# Designing a minibinder against a VOC domain-containing protein from Actinomycetes

The target is a VOC domain-containing protein from Actinomycetes: MRYDVATVRGGVPLAGAPRYRSGMAIDLYAGVCVGDYDRALDWYERLLGAPPSLETGEGEAVWDLGEHRALFIDHRPEHAGHGRHTIFVGTVEDLQVWVARVADRGIEPVRWEESPDGMREAMYQDPEGSVIYFGGTPADAARPSAGAPRHTS

The starting binder is: SAMERILAEARKPNPDNALIVSELKEVADTNHPQAIEIFKEVYKVAKEMGNMDLAFEILPIAKEWKAQQ

Predicted complex (target, then binder):
Amino acid sequence: MRYDVATVRGGVPLAGAPRYRSGMAIDLYAGVCVGDYDRALDWYERLLGAPPSLETGEGEAVWDLGEHRALFIDHRPEHAGHGRHTIFVGTVEDLQVWVARVADRGIEPVRWEESPDGMREAMYQDPEGSVIYFGGTPADAARPSAGAPRHTS
Amino acid sequence: SAMERILAEARKPNPDNALIVSELKEVADTNHPQAIEIFKEVYKVAKEMGNMDLAFEILPIAKEWKAQQ
């Protein structure tokens, strides 16, 4: 579980939790239309490493990604194959671990991409053509001259 | 029933989301025999009502419950 549970039972309060910028409370439901629901369910379960948090029984399955973010698949055959999302999973090192775990579940990236700032992305394509990238930032993103992103936070 | 009571609140024009969430957590914590159906139906009603904050709060509850099965 990694909800931000600042008031930890048993103990250690975090200084300044959360350390991220405050903003509006926006919940993101990132959708992917799919044609063959059962095949897509299996593929996305392997991609994301968990069963969906919830299936509605009406052709929708939803994965909680934490912190106001969810990905879902939705049975809409006429719109299948056109999704595109980018999901950052931490540093480039975290991305390598993530990709290795996805490979253990039988899915390899279609290709790798690297930006001038040292960010890396692994591109995956679902069975019907929709695209999911997983991204990672350089471990030294705090260096001012890197220009990248300090998506911290 | 727990399901009927929770759904009745979710269908109100101004539902008490905190109450619904606390009742869903109790459903999960007691491993209610209809837990997954309750999560699913409340999720669907929340979406129908445009109560997307409630819909989103159900997801981690269902995720954690499923992990314990």

All structures here are computed, and every verdict on binding comes from a predicted score for the interface rather than a measurement.

## Binder helices 3 and 4 against the target's strands

The first design makes F56Q and L59S in binder helix 4, and computed binding drops sharply. In the starting complex, F56 nestles among target D27, Y29, H68, R69 and A70, while L59 rests on target L54, V62 and D64. With polar side chains at both positions, the binder has no reliable placement. Lost hydrophobic burial is the likely reason, though the two effects can't be separated.

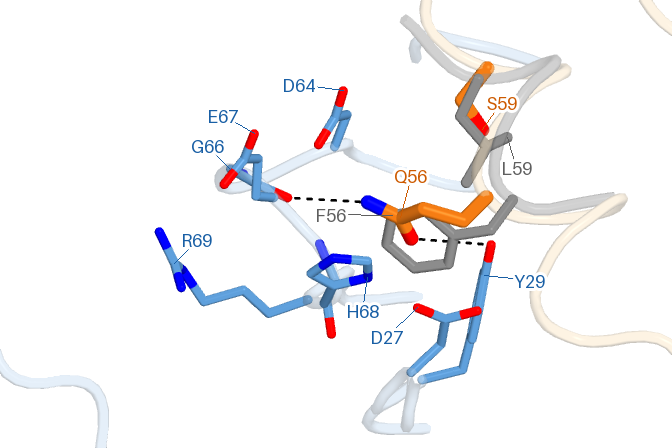
Binder F56Q and L59S near target D27, Y29, D64 and H68, with old side chains in gray, new ones in orange and target residues in blue. Here and below, any dashes link polar atoms that lie close in one sampled model; the text counts only contacts that most of the models share.

Back on the starting sequence, Y43L, K44Q and K63R together are expected to hurt badly. In helix 3, Y43 covers target L54, T56 and V62, and K44 forms a salt bridge with target E58. In helix 4, K63 hydrogen bonds to the backbone of target D64. Leucine offers less surface than tyrosine and glutamine has no charge, so there are several possible causes, and no trustworthy complex emerges to distinguish them.

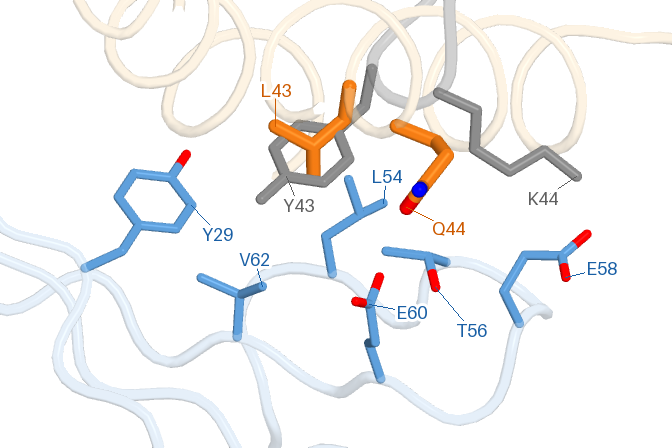
Y43L and K44Q beside target L54, T56, E58 and V62.

The combination of K47N and L59K is far inferior by the score. It removes the salt bridge from helix 3 to target E60 and puts a charge where leucine meets target L54 and V62. Burying a lysine is generally costly, which may be part of why the binding mode becomes uncertain.

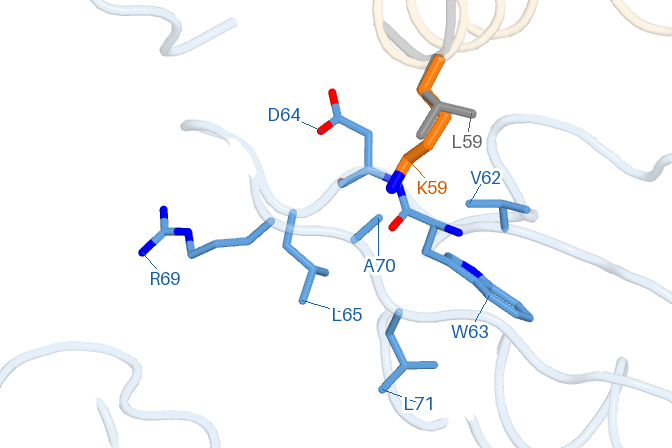
L59K overlaid on the earlier pose, near target V62, D64 and A70.

F56L with A62R is predicted to destabilize the complex severely. Leucine is hydrophobic but lacks the broad ring that spans target Y29 and H68, and arginine is far bulkier than the alanine lying against target L54. Either could account for the failure to find a convincing pose.

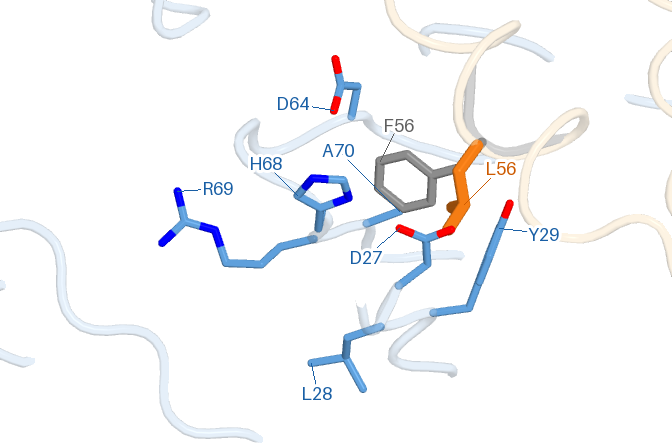
F56L overlaid on the earlier pose, among target D27, Y29, H68 and A70.

## Helix 4 and the target stretch from P52 to L54

With I61T, computed binding stays about level. Neither side chain at this helix 4 position makes lasting contact with the target, so little change is unsurprising. The starting sequence remains the best design so far.

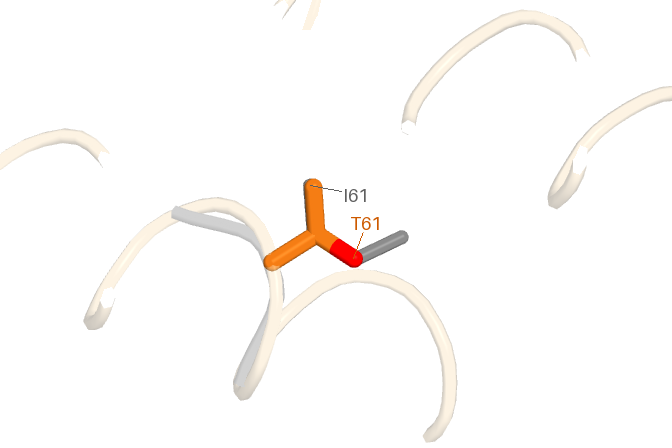
I61T, with the old binder overlaid on the new pose and no target residue near enough to draw.

L59Y on its own is expected to hurt a great deal. The leucine's fit against target L54, V62 and D64 gives way to a complex that can't be modelled with confidence. This isolates position 59 as sensitive. Alongside the serine and lysine designs, it suggests a space suited to a medium-sized aliphatic side chain.

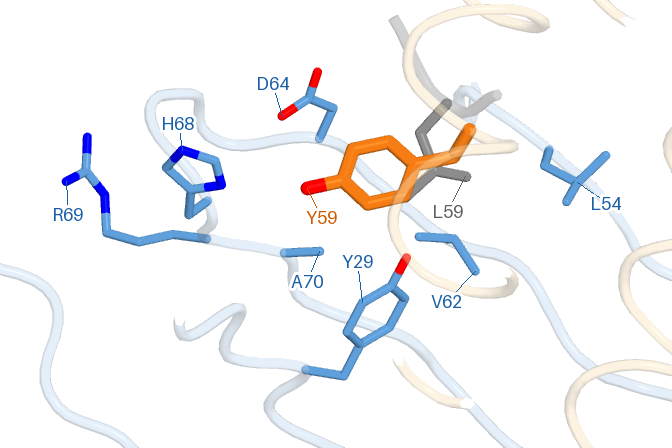
L59Y near target L54, V62 and D64.

A62S is predicted to stabilize the complex. The alanine simply touches target L54, whereas serine hydrogen bonds to the backbone of target S53. A small hydroxyl can plausibly satisfy an exposed backbone group on this strand without pushing the helix away. This becomes the best design so far.

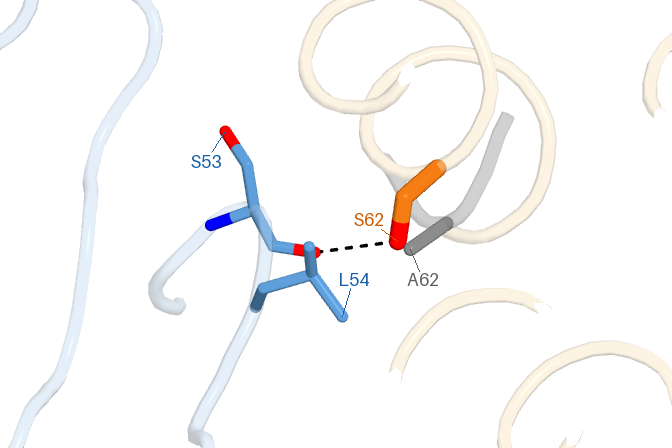
A62S next to target S53 and L54.

Adding D53A and K66L, both in helix 4, makes computed binding go up again. Binder D53 sits close to target D27, another negative charge, and alanine removes that pairing while only grazing D27. Leucine at 66 keeps the lysine's contact with target S53 but gives up its hydrogen bond to the P52 backbone. Binder P60 also eases off target D64. Relief of repulsion is a reasonable guess at the gain, although this design alone can't assign credit. Both substitutions join S62 in the best design so far.

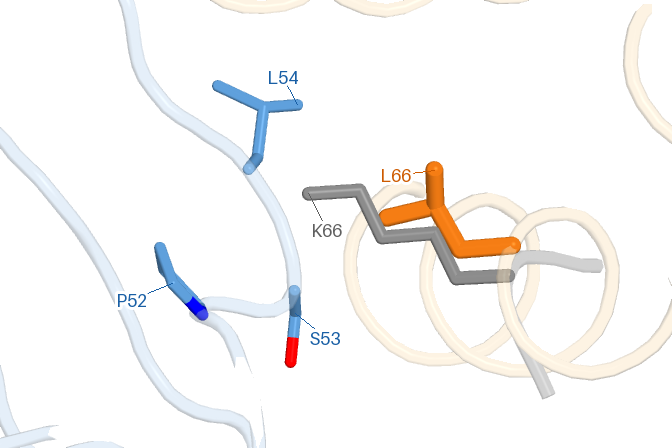
K66L beside target P52, S53 and L54.

## The target surface from D27 and Y29 across to D64

F39L, M52R and K63I give a design that is much inferior by the score. F39, in helix 3, only brushes target L54, and leucine makes no consistent contact. At 52, in helix 4, arginine loses the methionine's packing and backbone hydrogen bond with target Y29. I63 spreads onto target L54 and V62 but can't hydrogen bond to D64. The whole binder shifts, and its Y43 moves off target L54 and V62 toward E58 and E60. The added hydrophobic contact at 63 apparently doesn't compensate.

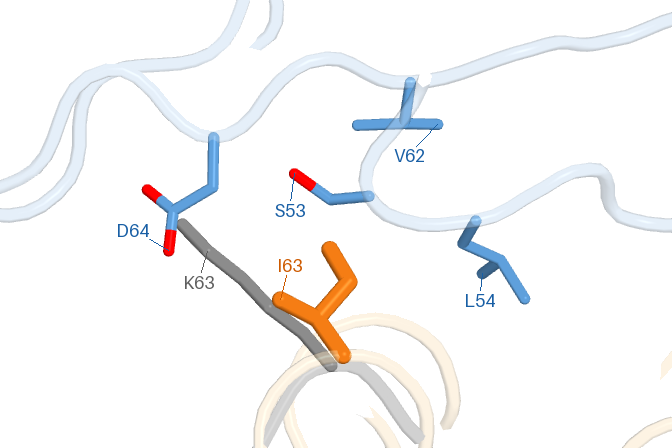
K63I near target S53, L54, V62 and D64, with the old binder overlaid on the new pose.

With K40I, K47Y and F56A, computed binding falls steeply. K40, in helix 3, only skims target L54 and E55, but K47 supplies the salt bridge to target E60, and F56 fills the site beside target Y29 and H68. Cutting that ring back to a methyl group is a natural suspect for the lack of a dependable pose, though it isn't tested alone.

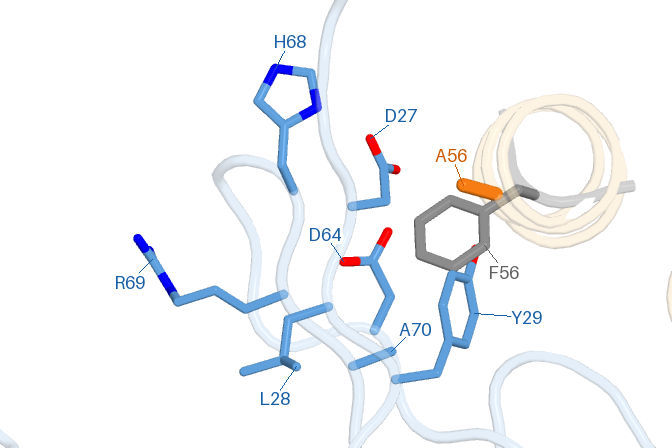
F56A among target D27, Y29, H68 and A70.

The single reversion A53D is expected to hurt. In place of the alanine's light touch, a carboxylate once more sits near target D27. This supports the idea that like charges repel here, at least in this arrangement of the binder, and A53 is retained.

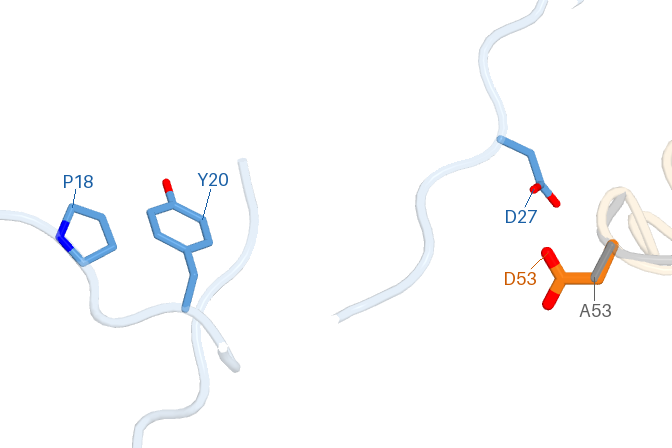
A53D near target P18, Y20 and D27.

Y43H is predicted to destabilize the complex markedly. Histidine still contacts target L54 and T56 and gains a hydrogen bond to target Y29, but it no longer reaches V62. Next door, binder K44 loses its contacts with target T56 and E58, while binder L59 picks up target Y29 and L54. The smaller, more polar ring may seat helix 3 less well, and the new hydrogen bond doesn't rescue it.

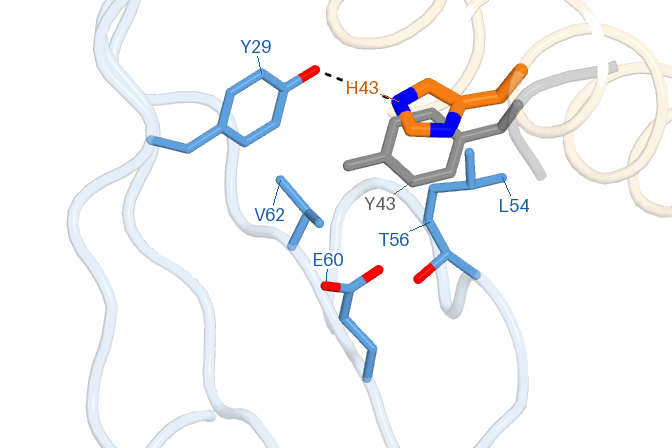
Y43H among target Y29, L54, T56 and V62.

Pairing K40Q with K63R is inferior by the score. Glutamine turns a faint contact into a hydrogen bond with the backbone of target E55. Arginine, however, keeps only target S53, losing both the packing and the hydrogen bond that lysine makes with target D64. Binder Y43 also leaves target V62. The loss at D64 could be responsible, but the two substitutions aren't separated.

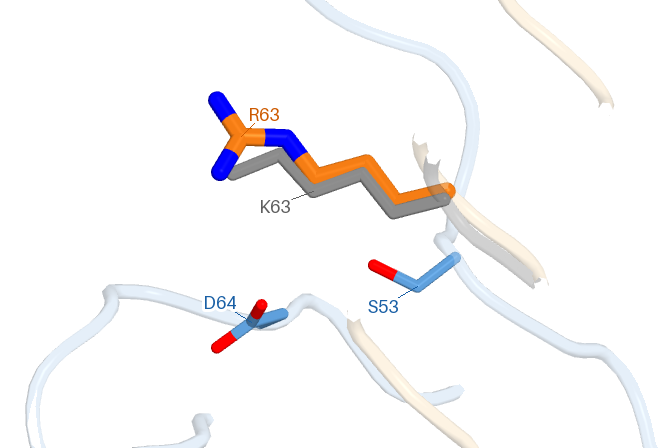
K63R beside target S53 and D64.

## The helix 4 face between target S53 and H68

Computed binding goes down with S62T. Threonine preserves the hydrogen bond to the target S53 backbone, yet the neighboring binder K63 loses contact with S53. The extra methyl may crowd a close approach, and β-branched residues are generally less comfortable in helices. Serine stays.

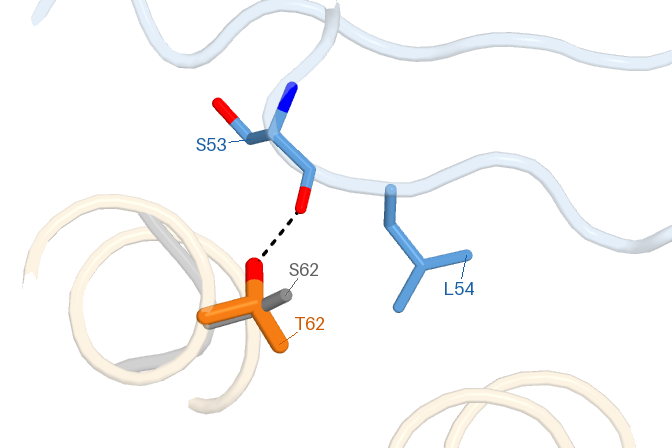
S62T next to target S53 and L54.

E57D, in helix 4, is expected to make little difference. The glutamate has no persistent target partner, while aspartate hydrogen bonds to target H68. Binder Y43 gains a hydrogen bond to target Y29, but binder M52 and F56 lose their backbone hydrogen bonds with it. The gains and losses may cancel, and D57 isn't carried forward.

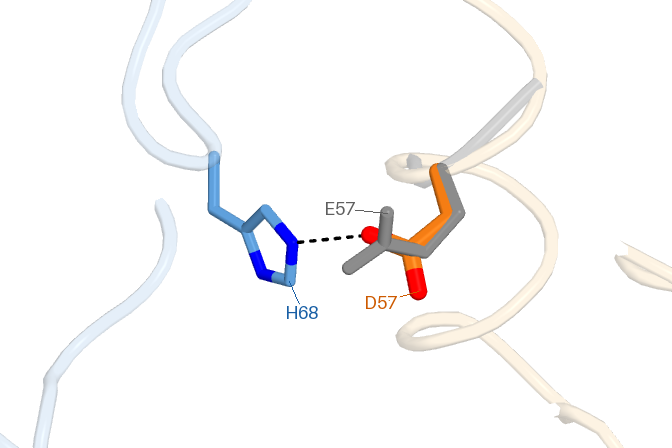
E57D near target H68, with the old binder overlaid on the new pose.

N17L, F56W and K63M together are predicted to destabilize the complex heavily. N17 lies in helix 2 and has no regular contact with the target. Tryptophan may be too large for the phenylalanine's site beside target Y29 and H68, and methionine lacks the amine that lysine offers target D64. With no credible pose, these remain possibilities.

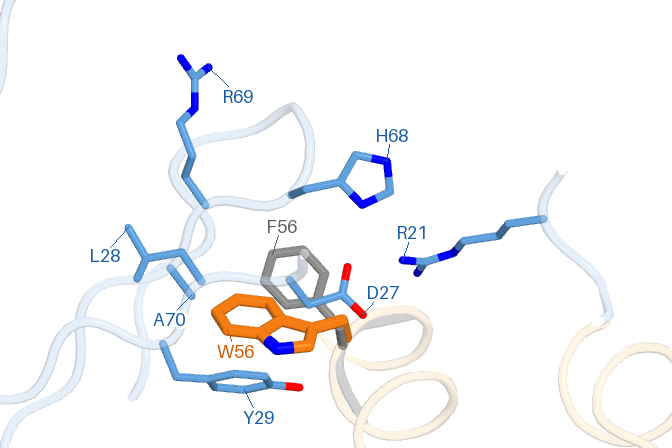
F56W overlaid on the earlier pose, near target D27, Y29, H68 and R69.

The design with A53D, P60V and L66K is superior by the score. K66 regains its hydrogen bond to the target P52 backbone. D53 now lightly touches target H68, with no close approach to D27, and valine at 60 grazes target D64 much as proline does. In helix 3, Y43 and K47 come to rest on target Y29, with Y43 also hydrogen bonding to it. Meanwhile, Y43 leaves target V62 and K44 loses its salt bridge to target E58.

Two of these substitutions are reversions, so this sequence differs from the earlier A62S design only by P60V, and it outscores even that design's successor. The contacts at 60 don't explain the gain. Proline disrupts a helix's backbone hydrogen bonding, so replacing it may let helix 4 settle differently. All three substitutions enter the best design so far.

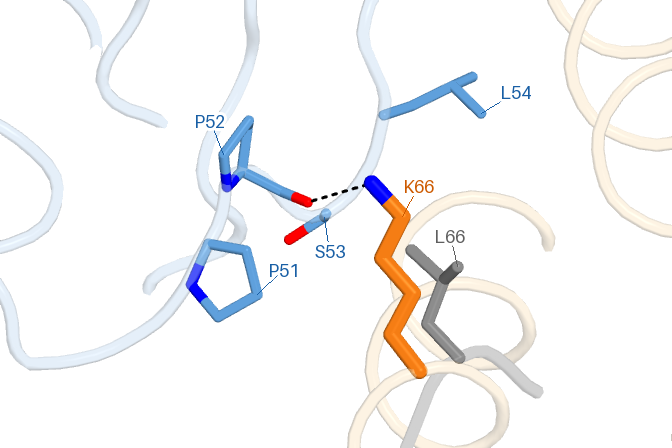
L66K beside target P51, P52, S53 and L54.

D53N leaves computed binding essentially unchanged. Asparagine skims target H68 just as aspartate does, and binder K44 recovers its salt bridge to target E58. The charge at 53 seems to matter little once it is clear of target D27, so D53 stays.

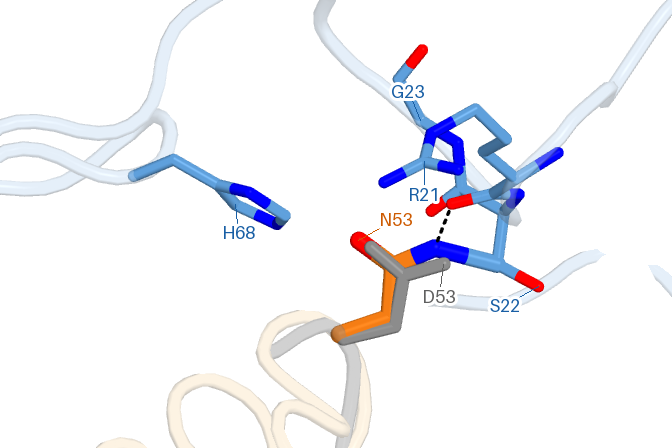
D53N near target R21, S22 and H68, with the old binder overlaid on the new pose.

Y43F, D53P and S62V in combination are expected to hurt substantially. F43 keeps the tyrosine's packing and adds target V62, but has no hydroxyl for target Y29. V62 in the binder touches target L54 instead of hydrogen bonding to the S53 backbone. P53 brushes target D27 in place of H68. Binder K44 and K47 regain their salt bridges, while binder F56 slips off target Y29 and binder L59 off target S53. The lost hydroxyls and the new proline are all plausible contributors.

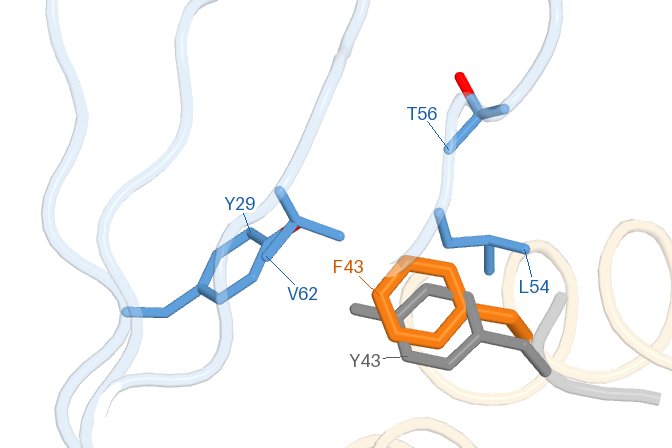
Y43F among target Y29, L54, T56 and V62.

## The interface as a whole

The best design overall carries P60V and A62S. It has a confidently modelled interface and is far superior to the start by the score.

Its sequence is: SAMERILAEARKPNPDNALIVSELKEVADTNHPQAIEIFKEVYKVAKEMGNMDLAFEILVISKEWKAQQ

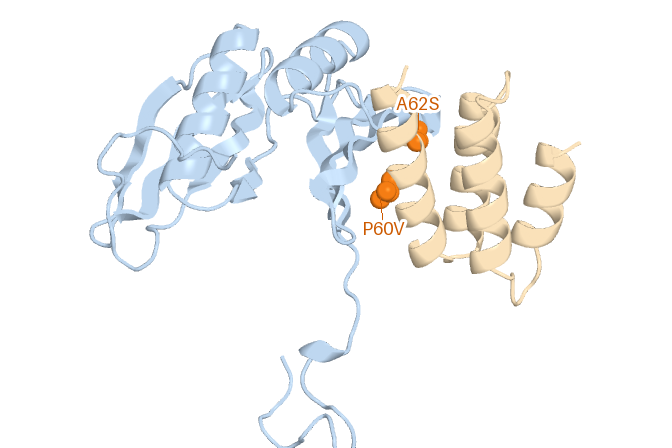
The final complex, with the target in pale blue, the binder in pale orange and side chains that differ from the start as orange spheres.

The predictions favor a hydrophobic center made of binder Y43, F56 and L59. Tyrosine at 43 covers target L54 and T56 and hydrogen bonds to Y29. Leucine at 59 fits against target L54 and V62. Phenylalanine at 56 lies among target D27, Y29, H68, R69 and A70, and every design replacing it fares badly, though always with other substitutions present.

Around that center, they favor polar groups that reach the target's backbone or its acidic side chains. Serine at 62 bonds to the target S53 backbone, lysine at 63 forms a salt bridge with target D64, and lysine at 66 bonds to the target P52 backbone, although leucine is workable at 66. Binder K40 and K44 line target T56, while binder K47 and M52 rest on target Y29. At 60, valine is preferred to proline, probably for the sake of the helix.

The predictions argue against histidine at 43, tyrosine at 59, anything bulkier than serine at 62, and a negative charge held close to target D27. An extra hydrogen bond or salt bridge is not enough by itself to raise computed binding, so each should be weighed against the contacts it displaces.